# Designing a minibinder against a DsbD domain protein

The target is a protein-disulfide reductase DsbD domain-containing protein from Flavobacteriaceae.

Target sequence: MNYRLLIILLFITSEIGWAQKTEILTDLINKVELASNTLEESSPNHMDPLALKATLVWSEDKSQLAIIMKATLLEGWHIYAYVPETQPYIASDMRLILPKGITKIKDWENPYSTPYENGIYIYEGTIVFVQYCSVNSFKKGDVITTGLYYQTCDIRKCFPPETKTISLVLD

Starting binder: QYDDDDDEDGGRPWMDPGEMRAMVQELRAPFRRARAQNPDLARDRRRFRREFRRRLERMQRRWFKEHQ

Computed backbone of the complex, before any changes:
């Protein structure tokens, strides 16, 4: 029996097929970290406890981009990252509309959440959501629409769930 | 001392956690009865959870609309 030839063939085939076009470029990751830290915070208030800003960042070779949303919550207010079925609150949801030729790479990178009561997880303070995308093609003036659906609460009050959206123009 | 200072919210409707929990309990009673009468519904827990969450969101939306 000639198992030595079979072992060699298995090693050869395992090396050939693993170039992944979906890997996120390191220069884009570094630019996202910088942009996340420098993107200006908005000023929330008691009538509107969540303020949202967004921007986009390109890889050096223009083959990828990232969408960055920075949410700033008023002190003492939070939104929900995860809500068990028995709990009344509405979990946050990221919204995205991409033009033709642009597709997501993986799902949103969410900020760290903290445990709350009854198996709930929340976001507080200043938080950042990131979505990486591959760019096969685009037209000057194409629009990315990004948004956050959320419900804000403090210890006494919950406001209705609502959506904030931001349009980002490709140029 | 500050519990009556609701004008800080600009007149936006809001619910306290107790009201929100009561809404959950109101919704759970008919779902609990339906499960007891139809044991086959208990097998599809994921679908049951989705329907419960969907109805809860509608109840909240209706309440807020009525209290604007």
């Amino acid at each position: 029996m000639n198992y030595r030839l079979l072992i060699i063939l298995l090693f050869i085939t395992s090396e050939i097929g693993w170039a992944q076009k979906t890997e996120i470029l390191t220069d884009l990751i570094n630019k996202v970290e910088l942009a996340s830290n420098t993107l200006e915070e908005s000023s929330p208030n008691h009538m509107d406890p969540l303020a949202l800003k967004a921007t986009l960042v390109w890889s050096e070779d223009k083959s990828q981009l990232a969408i960055i949303m920075k949410a700033t919550l008023l002190e003492g207010w939070h939104i929900y990252a995860y809500v068990p079925e028995t709990q009344p609150y509405i979990a946050s949801d990221m919204r995205l509309i991409l033009p033709k030729g642009i597709t997501k790479i993986k799902d949103w990178e969410n900020p760290y959440s903290t445990p709350y009561e009854n198996g709930i997880y929340i976001y507080e303070g200043t938080i950042v959501f990131v979505q990486y995308c591959s760019v096969n093609s685009f037209k000057k003036g194409d629009v990315i629409t990004t948004g956050l659906y959320y419900q804000t609460c403090d210890i006494r009050k919950c406001f209705p769930p609502e959506t904030k959206t931001i349009s980002l123009v490709l140029d | 001392q500050y519990d009556d200072d609701d004008d800080e919210d600009g007149g936006r409707p809001w619910m306290d956690p107790g009201e929100m929990r009561a809404m959950v309990q109101e919704l759970r009673a008919p779902f609990r009865r339906a499960r007891a009468q139809n044991p086959d519904l208990a097998r599809d827990r994921r679908r049951f959870r989705r329907e419960f969450r969907r109805r809860l969101e509608r109840m909240q939306r209706r309440w807020f609309k009525e209290h604007q």

All structures and effects on binding here are computed predictions, not measurements.

## Step 1

Does Pro13Val help, hurt or leave predicted binding unchanged? It helps, and is carried forward. In this binder loop, proline and valine alike only graze target Phe159 and Pro160. Elsewhere, binder Arg61 gains a hydrogen bond to target Tyr149. Releasing proline's backbone constraint may let the binder settle better.

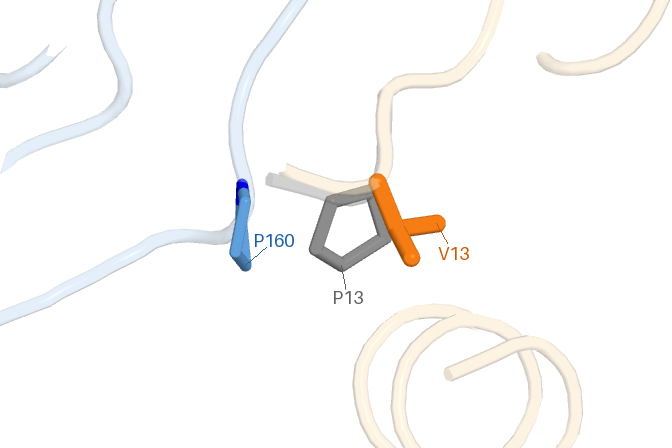
Pro13Val beside target Pro160, with the old side chain gray, the new one orange and target residues blue. In every panel, a dashed line is a polar contact in that particular model; the text follows the consensus of the predictions, so the two can differ.

## Step 2

Is Leu41Ile expected to increase affinity? No real change is expected, so it is dropped. Neither hydrophobic side chain holds a contact with the target from helix 3. A new salt bridge between binder Asp5 and target Arg156 brings no evident benefit.

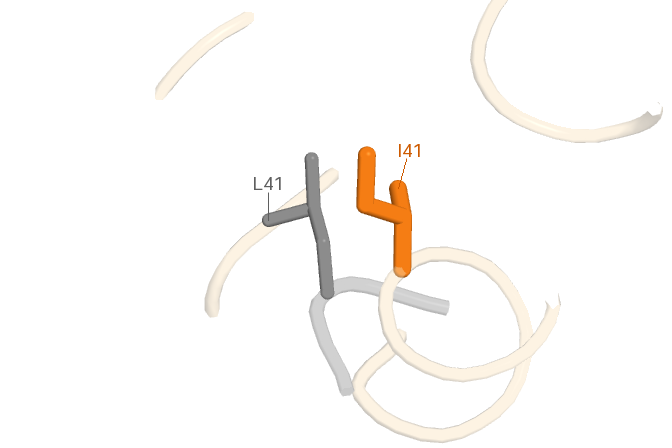
Leu41Ile, with no target residue close enough to draw.

## Step 3

Does the variant with Asp9Tyr, Met15Leu, Pro17Glu and Glu57Tyr gain or lose predicted affinity? It loses heavily. Previously, binder Asp9 rests on target Phe159, Met15 makes a backbone hydrogen bond with target Cys158, and Glu57 hydrogen-bonds to target Tyr149. The variant cannot be placed reliably on the target, so no single mutation can be blamed.

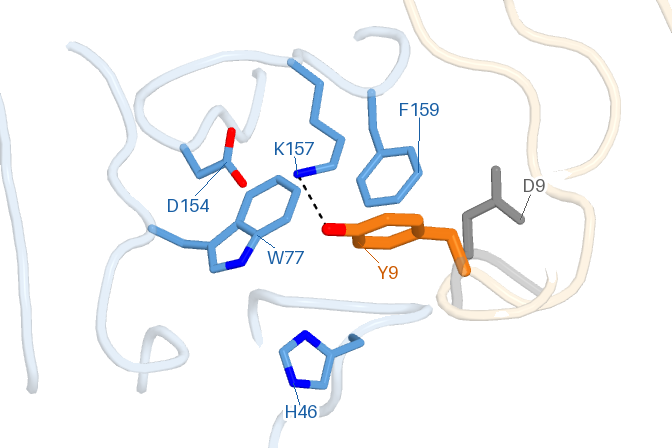
Asp9Tyr with target His46, Trp77, Asp154, Lys157 and Phe159.

## Step 4

How does Asp7Glu rate for predicted binding? It is roughly neutral and is not kept. This helix 1 side chain lengthens but keeps its charge, and has no lasting target contact in either form.

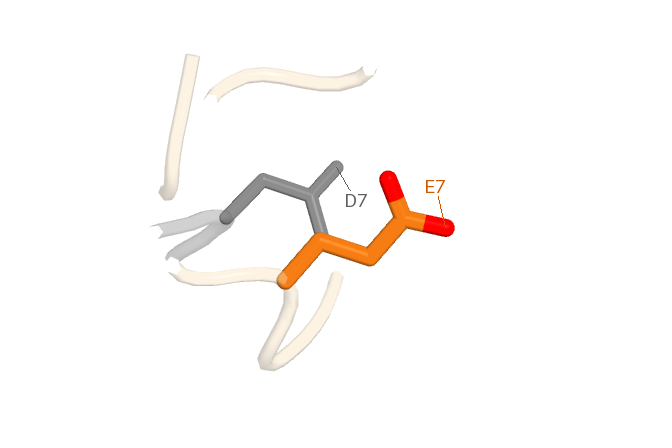
Asp7Glu, with no target residue nearby to draw.

## Step 5

Are Asp7Glu, Pro17Leu and Ala29Pro expected to increase affinity? No, a large decrease is expected. Binder Pro17 only brushes the target, whereas Leu17 packs against target Tyr89 and Arg156 and bonds to the latter backbone to backbone. However, binder Arg53 loses its hydrogen bonds to the backbone of target Glu85, Gln87 and Tyr89. Position 29 makes no steady contact, but a proline there could distort helix 2.

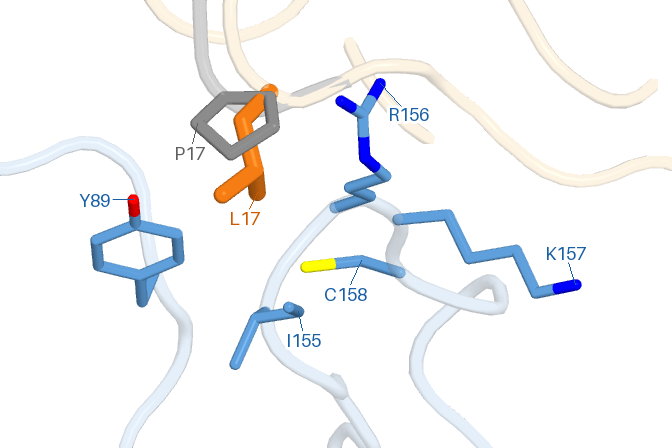
Pro17Leu with target Tyr89 and Ile155 through Cys158.

## Step 6

Does the Arg21Phe variant gain or lose predicted affinity? Neither, and it is set aside. Both side chains lie against target Pro88 from helix 2, so the ring apparently adds little over arginine's aliphatic stem.

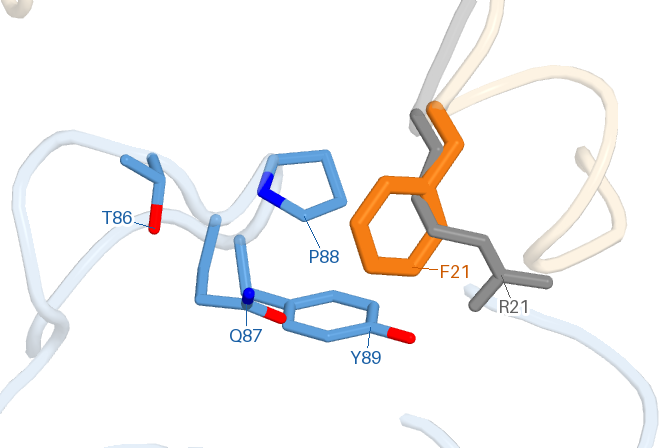
Arg21Phe with target Thr86 through Tyr89.

## Step 7

Do Asp9Ile, Trp14Ala and Val24His help or hurt predicted binding? They are about neutral and are not adopted. Binder Val24 touches only target Pro88, while His24 also reaches Thr86 and Gln87 and hydrogen-bonds to the Glu85 backbone. Meanwhile, binder position 9 lets go of target Phe159, position 14 of Arg156, and Phe52 and Arg53 of Glu85. Gains and losses may cancel.

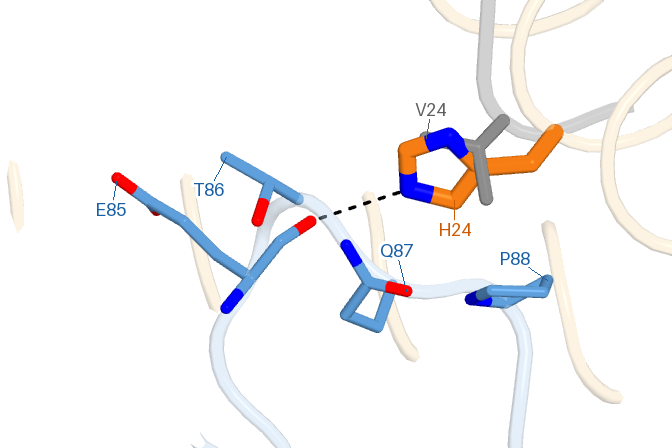
Val24His with target Glu85 through Pro88.

## Step 8

Should Glu8Gln, Val24Leu and Glu57Asp raise affinity? No, little change is expected, and they are dropped. Binder Leu24 extends its packing to target Thr86 and Gln87, and the shorter Asp57 still hydrogen-bonds to target Tyr149. Neutralizing binder Glu8 removes a salt bridge with target Arg156, perhaps offsetting the added packing.

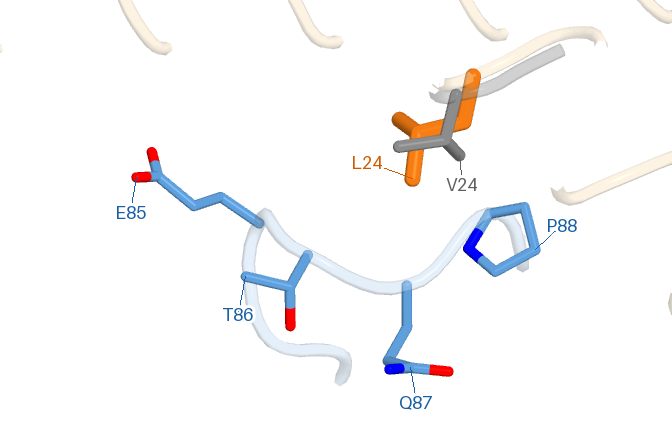
Val24Leu with target Glu85 through Pro88.

## Step 9

Does the variant with Asp4Phe, Pro17Ser, Phe52Gln and Arg53Phe gain or lose predicted affinity? It loses affinity. Binder Ser17 hydrogen-bonds to the target Arg156 backbone, and position 4 stays clear of the target. In helix 4, Gln52 gives up phenylalanine's packing on target Glu85, while Phe53 sheds arginine's backbone hydrogen bonds and only skims the target. This weaker hold on the loop around Glu85 may explain the decline.

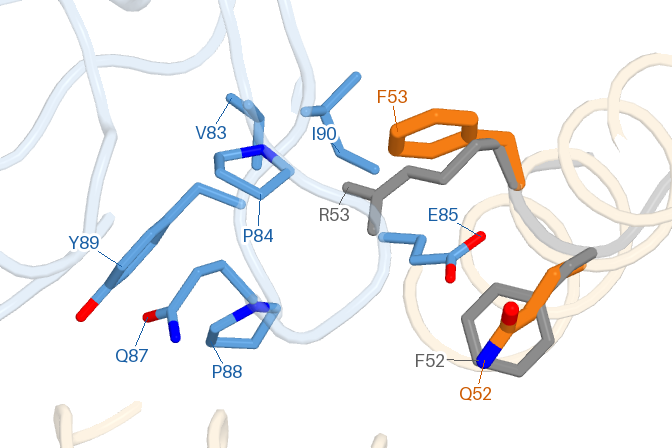
Arg53Phe and Phe52Gln with target Val83 through Glu85 and Gln87 through Ile90.

## Step 10

How do Asp9Ile, Trp14Ala, Pro17Leu and Val24His rate for predicted binding? They help, and all join the best design so far. Binder Leu17 packs against target Tyr89, Arg156 and Lys157, and its backbone bonds to Arg156, plausibly through the amide hydrogen that proline lacks. Binder His24 hydrogen-bonds to the backbone of target Glu85 and Gln87, as binder Arg53 releases them.

Only Pro17Leu separates this variant from step 7, so it supplies the gain in this setting. That also strengthens the suspicion against Ala29Pro in step 5.

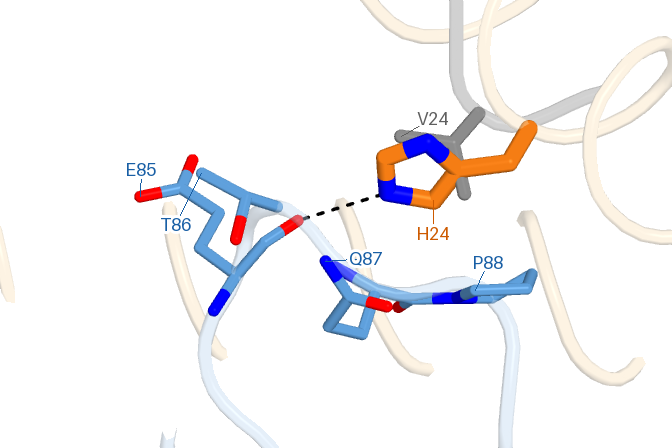
Val24His with target Glu85 through Pro88.

## Step 11

Are Arg12Gln, Met20Phe and Arg61Glu expected to increase affinity? No, a steep decrease is expected. In the binder's loop, Arg12 forms a salt bridge with target Glu162 and a hydrogen bond to the target Met47 backbone, and glutamine keeps neither. Binder Glu61 loses the bond to target Tyr149, and Phe20 trades target Tyr89 for Gln151. The lost polar contacts are plausible causes, though none is tested alone.

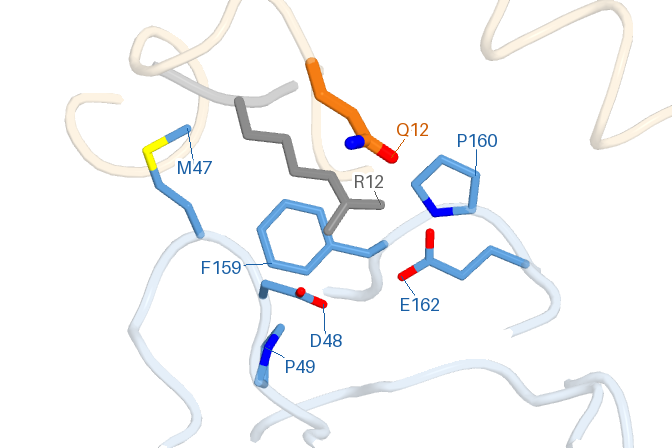
Arg12Gln with target Met47, Asp48, Pro49, Phe159, Pro160 and Glu162.

## Step 12

Does the variant with Arg12Ser, Leu17Val and Arg61Lys gain or lose predicted affinity? It loses affinity. Binder Ser12 is short and uncharged, and gives up arginine's bonds to target Met47 and Glu162. Val17 keeps the backbone bond to target Arg156 but no longer packs on Lys157. Binder Lys61 rests on target Pro161 instead of bonding to Tyr149. Each change could contribute.

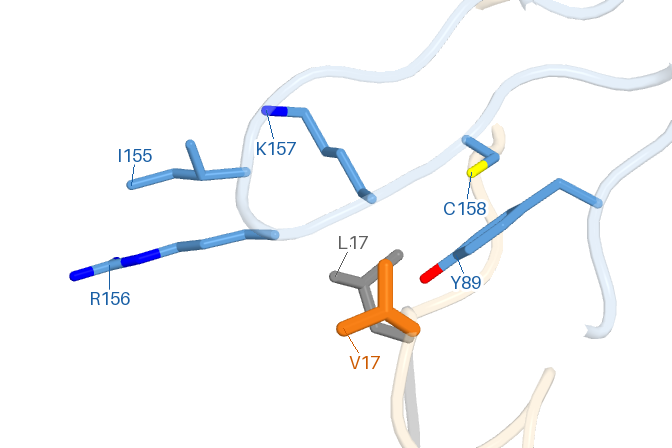
Leu17Val with target Tyr89 and Ile155 through Cys158.

## Step 13

Does Arg21Phe help or hurt predicted binding in the best design so far? It is neutral and is not kept. Binder Arg21 now only grazes the target, while phenylalanine packs against target Gln87 and Pro88. The contacts do not explain why this earns nothing.

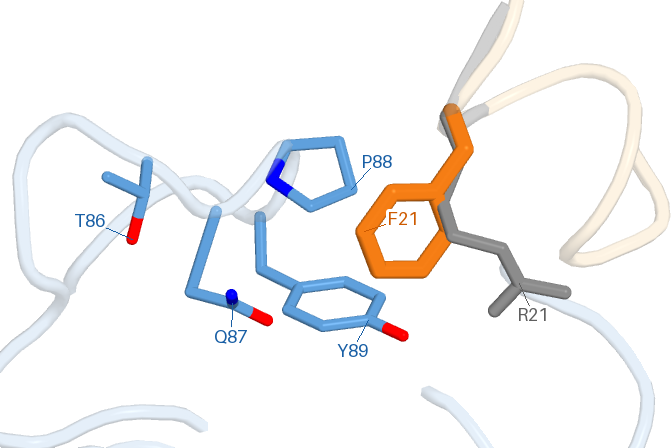
Arg21Phe with target Thr86 through Tyr89.

## Step 14

Should Ala14Glu, Asp16Met, Met20Leu and His24Phe raise affinity? No, a large decrease is expected, and no dependable binding arrangement emerges. Beforehand, binder Ala14 sits against target Lys157 and Phe159, and Met20 against Pro88, Tyr89 and Cys158. Phenylalanine cannot make the side-chain hydrogen bonds available to binder His24, and branched leucine may fit less well than flexible methionine, but the cause is unresolved.

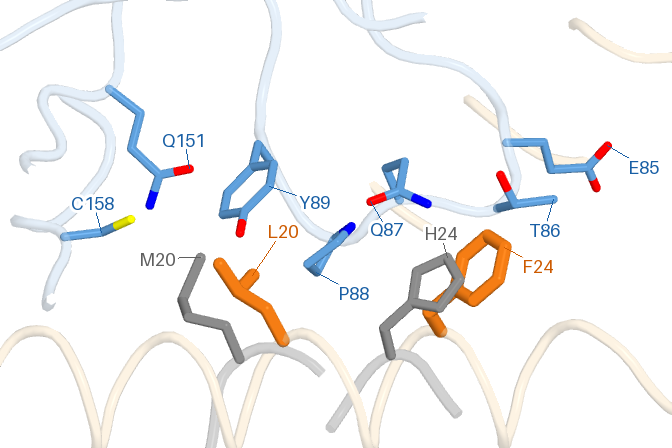
His24Phe and Met20Leu laid onto the earlier design's pose, with target Glu85 through Tyr89, Gln151 and Cys158.

## Step 15

Does the variant with Gly10Asn, Arg12Ile and Leu56Ala gain or lose predicted affinity? It loses affinity. Binder Asn10 adds packing on target Met47, and Ile12 still touches Met47 and Phe159 but lacks arginine's polar bonds. Shrinking binder Leu56 removes its contact with target Pro88 and Ile90. Either loss could outweigh the new packing.

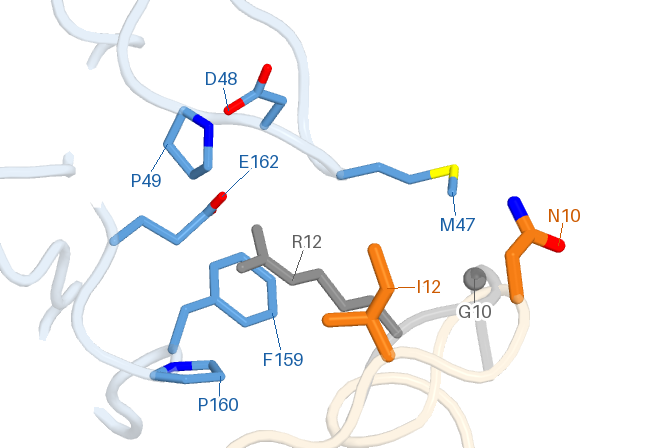
Arg12Ile and Gly10Asn with target Met47, Asp48, Pro49, Phe159, Pro160 and Glu162.

## Step 16

How does Arg49Tyr rate for predicted binding? It is about neutral and is left out. Tyrosine packs from helix 4 against target Glu85, which arginine only brushes, and binder Arg53 regains hydrogen bonds to the backbone of target Gln87 and Tyr89. These extra contacts bring no clear advantage.

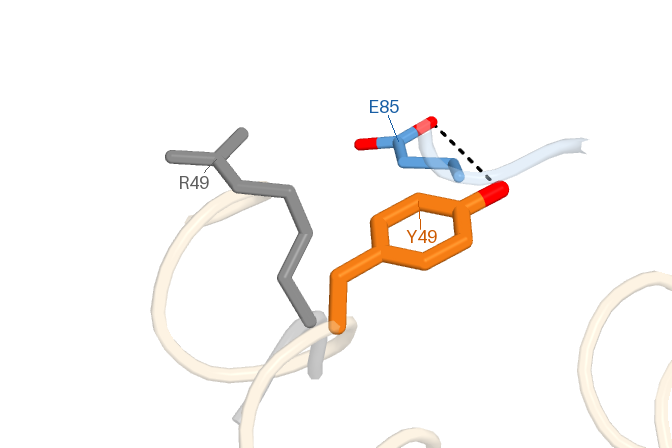
Arg49Tyr beside target Glu85.

## Step 17

Are Arg21Phe, Arg49Tyr and Arg53Phe expected to increase affinity? Yes, an increase is expected, and all are kept. Binder Phe21 lies against target Gln87 and Pro88. Tyr49 now packs on target Tyr82 and Pro84 and hydrogen-bonds to the Val83 backbone. Phe53 covers target Val83, Pro84 and Glu85, replacing an arginine with no stable contact.

Arg21Phe and Arg49Tyr are each neutral alone, so the benefit may come from Phe53 or from the rings working together. Unlike in step 9, binder Phe52 remains and Arg53 has no steady hydrogen bonds to surrender.

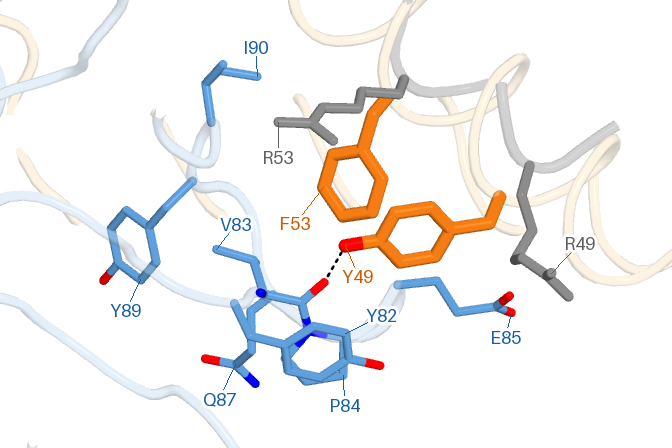
Arg53Phe and Arg49Tyr with target Tyr82 through Glu85, Gln87, Tyr89 and Ile90.

## What the predictions favor

The best design overall combines the mutations of steps 1, 10 and 17. Its predicted binding is far better than the start's, and its modelled interface is confident.

Final binder: QYDDDDDEIGGRVAMDLGEMFAMHQELRAPFRRARAQNPDLARDRRRFYREFFRRLERMQRRWFKEHQ

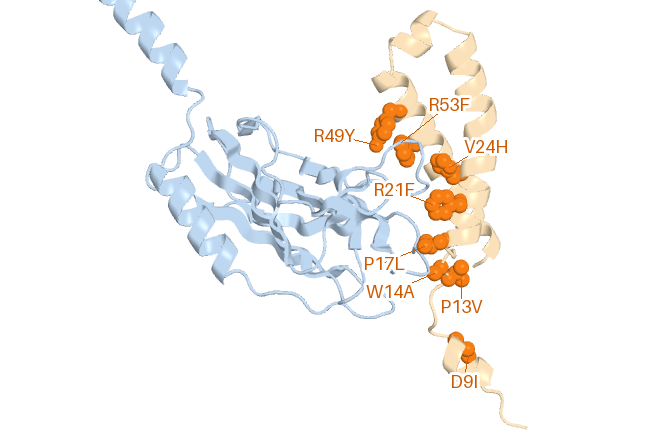
The final complex, with the target pale blue, the binder pale orange and side chains that differ from the start as orange spheres.

Along the target loop from Tyr82 to Ile90, the predictions favor aromatic binder residues in combination at 21, 49, 52 and 53, with hydrophobic Met20 and Leu56 against target Pro88. Binder His24 and Gln60 supply hydrogen bonds to that loop's backbone.

Along target Arg156 to Glu162, they favor backbone pairing through binder Met15 and Leu17, valine over proline at 13, and Phe64 against target Phe159 and Pro160. A long, positive Arg12 suits target Glu162, and every variant replacing it fares worse, although always alongside other mutations. Binder Glu57 hydrogen-bonds to target Tyr149, and Arg61 to the target Pro161 backbone.

With the same caution about grouped mutations, the predictions argue against proline within helix 2, shrinking Leu56, a polar residue at 52 and reversing the charge at 61. Conservative swaps away from the interface offer little.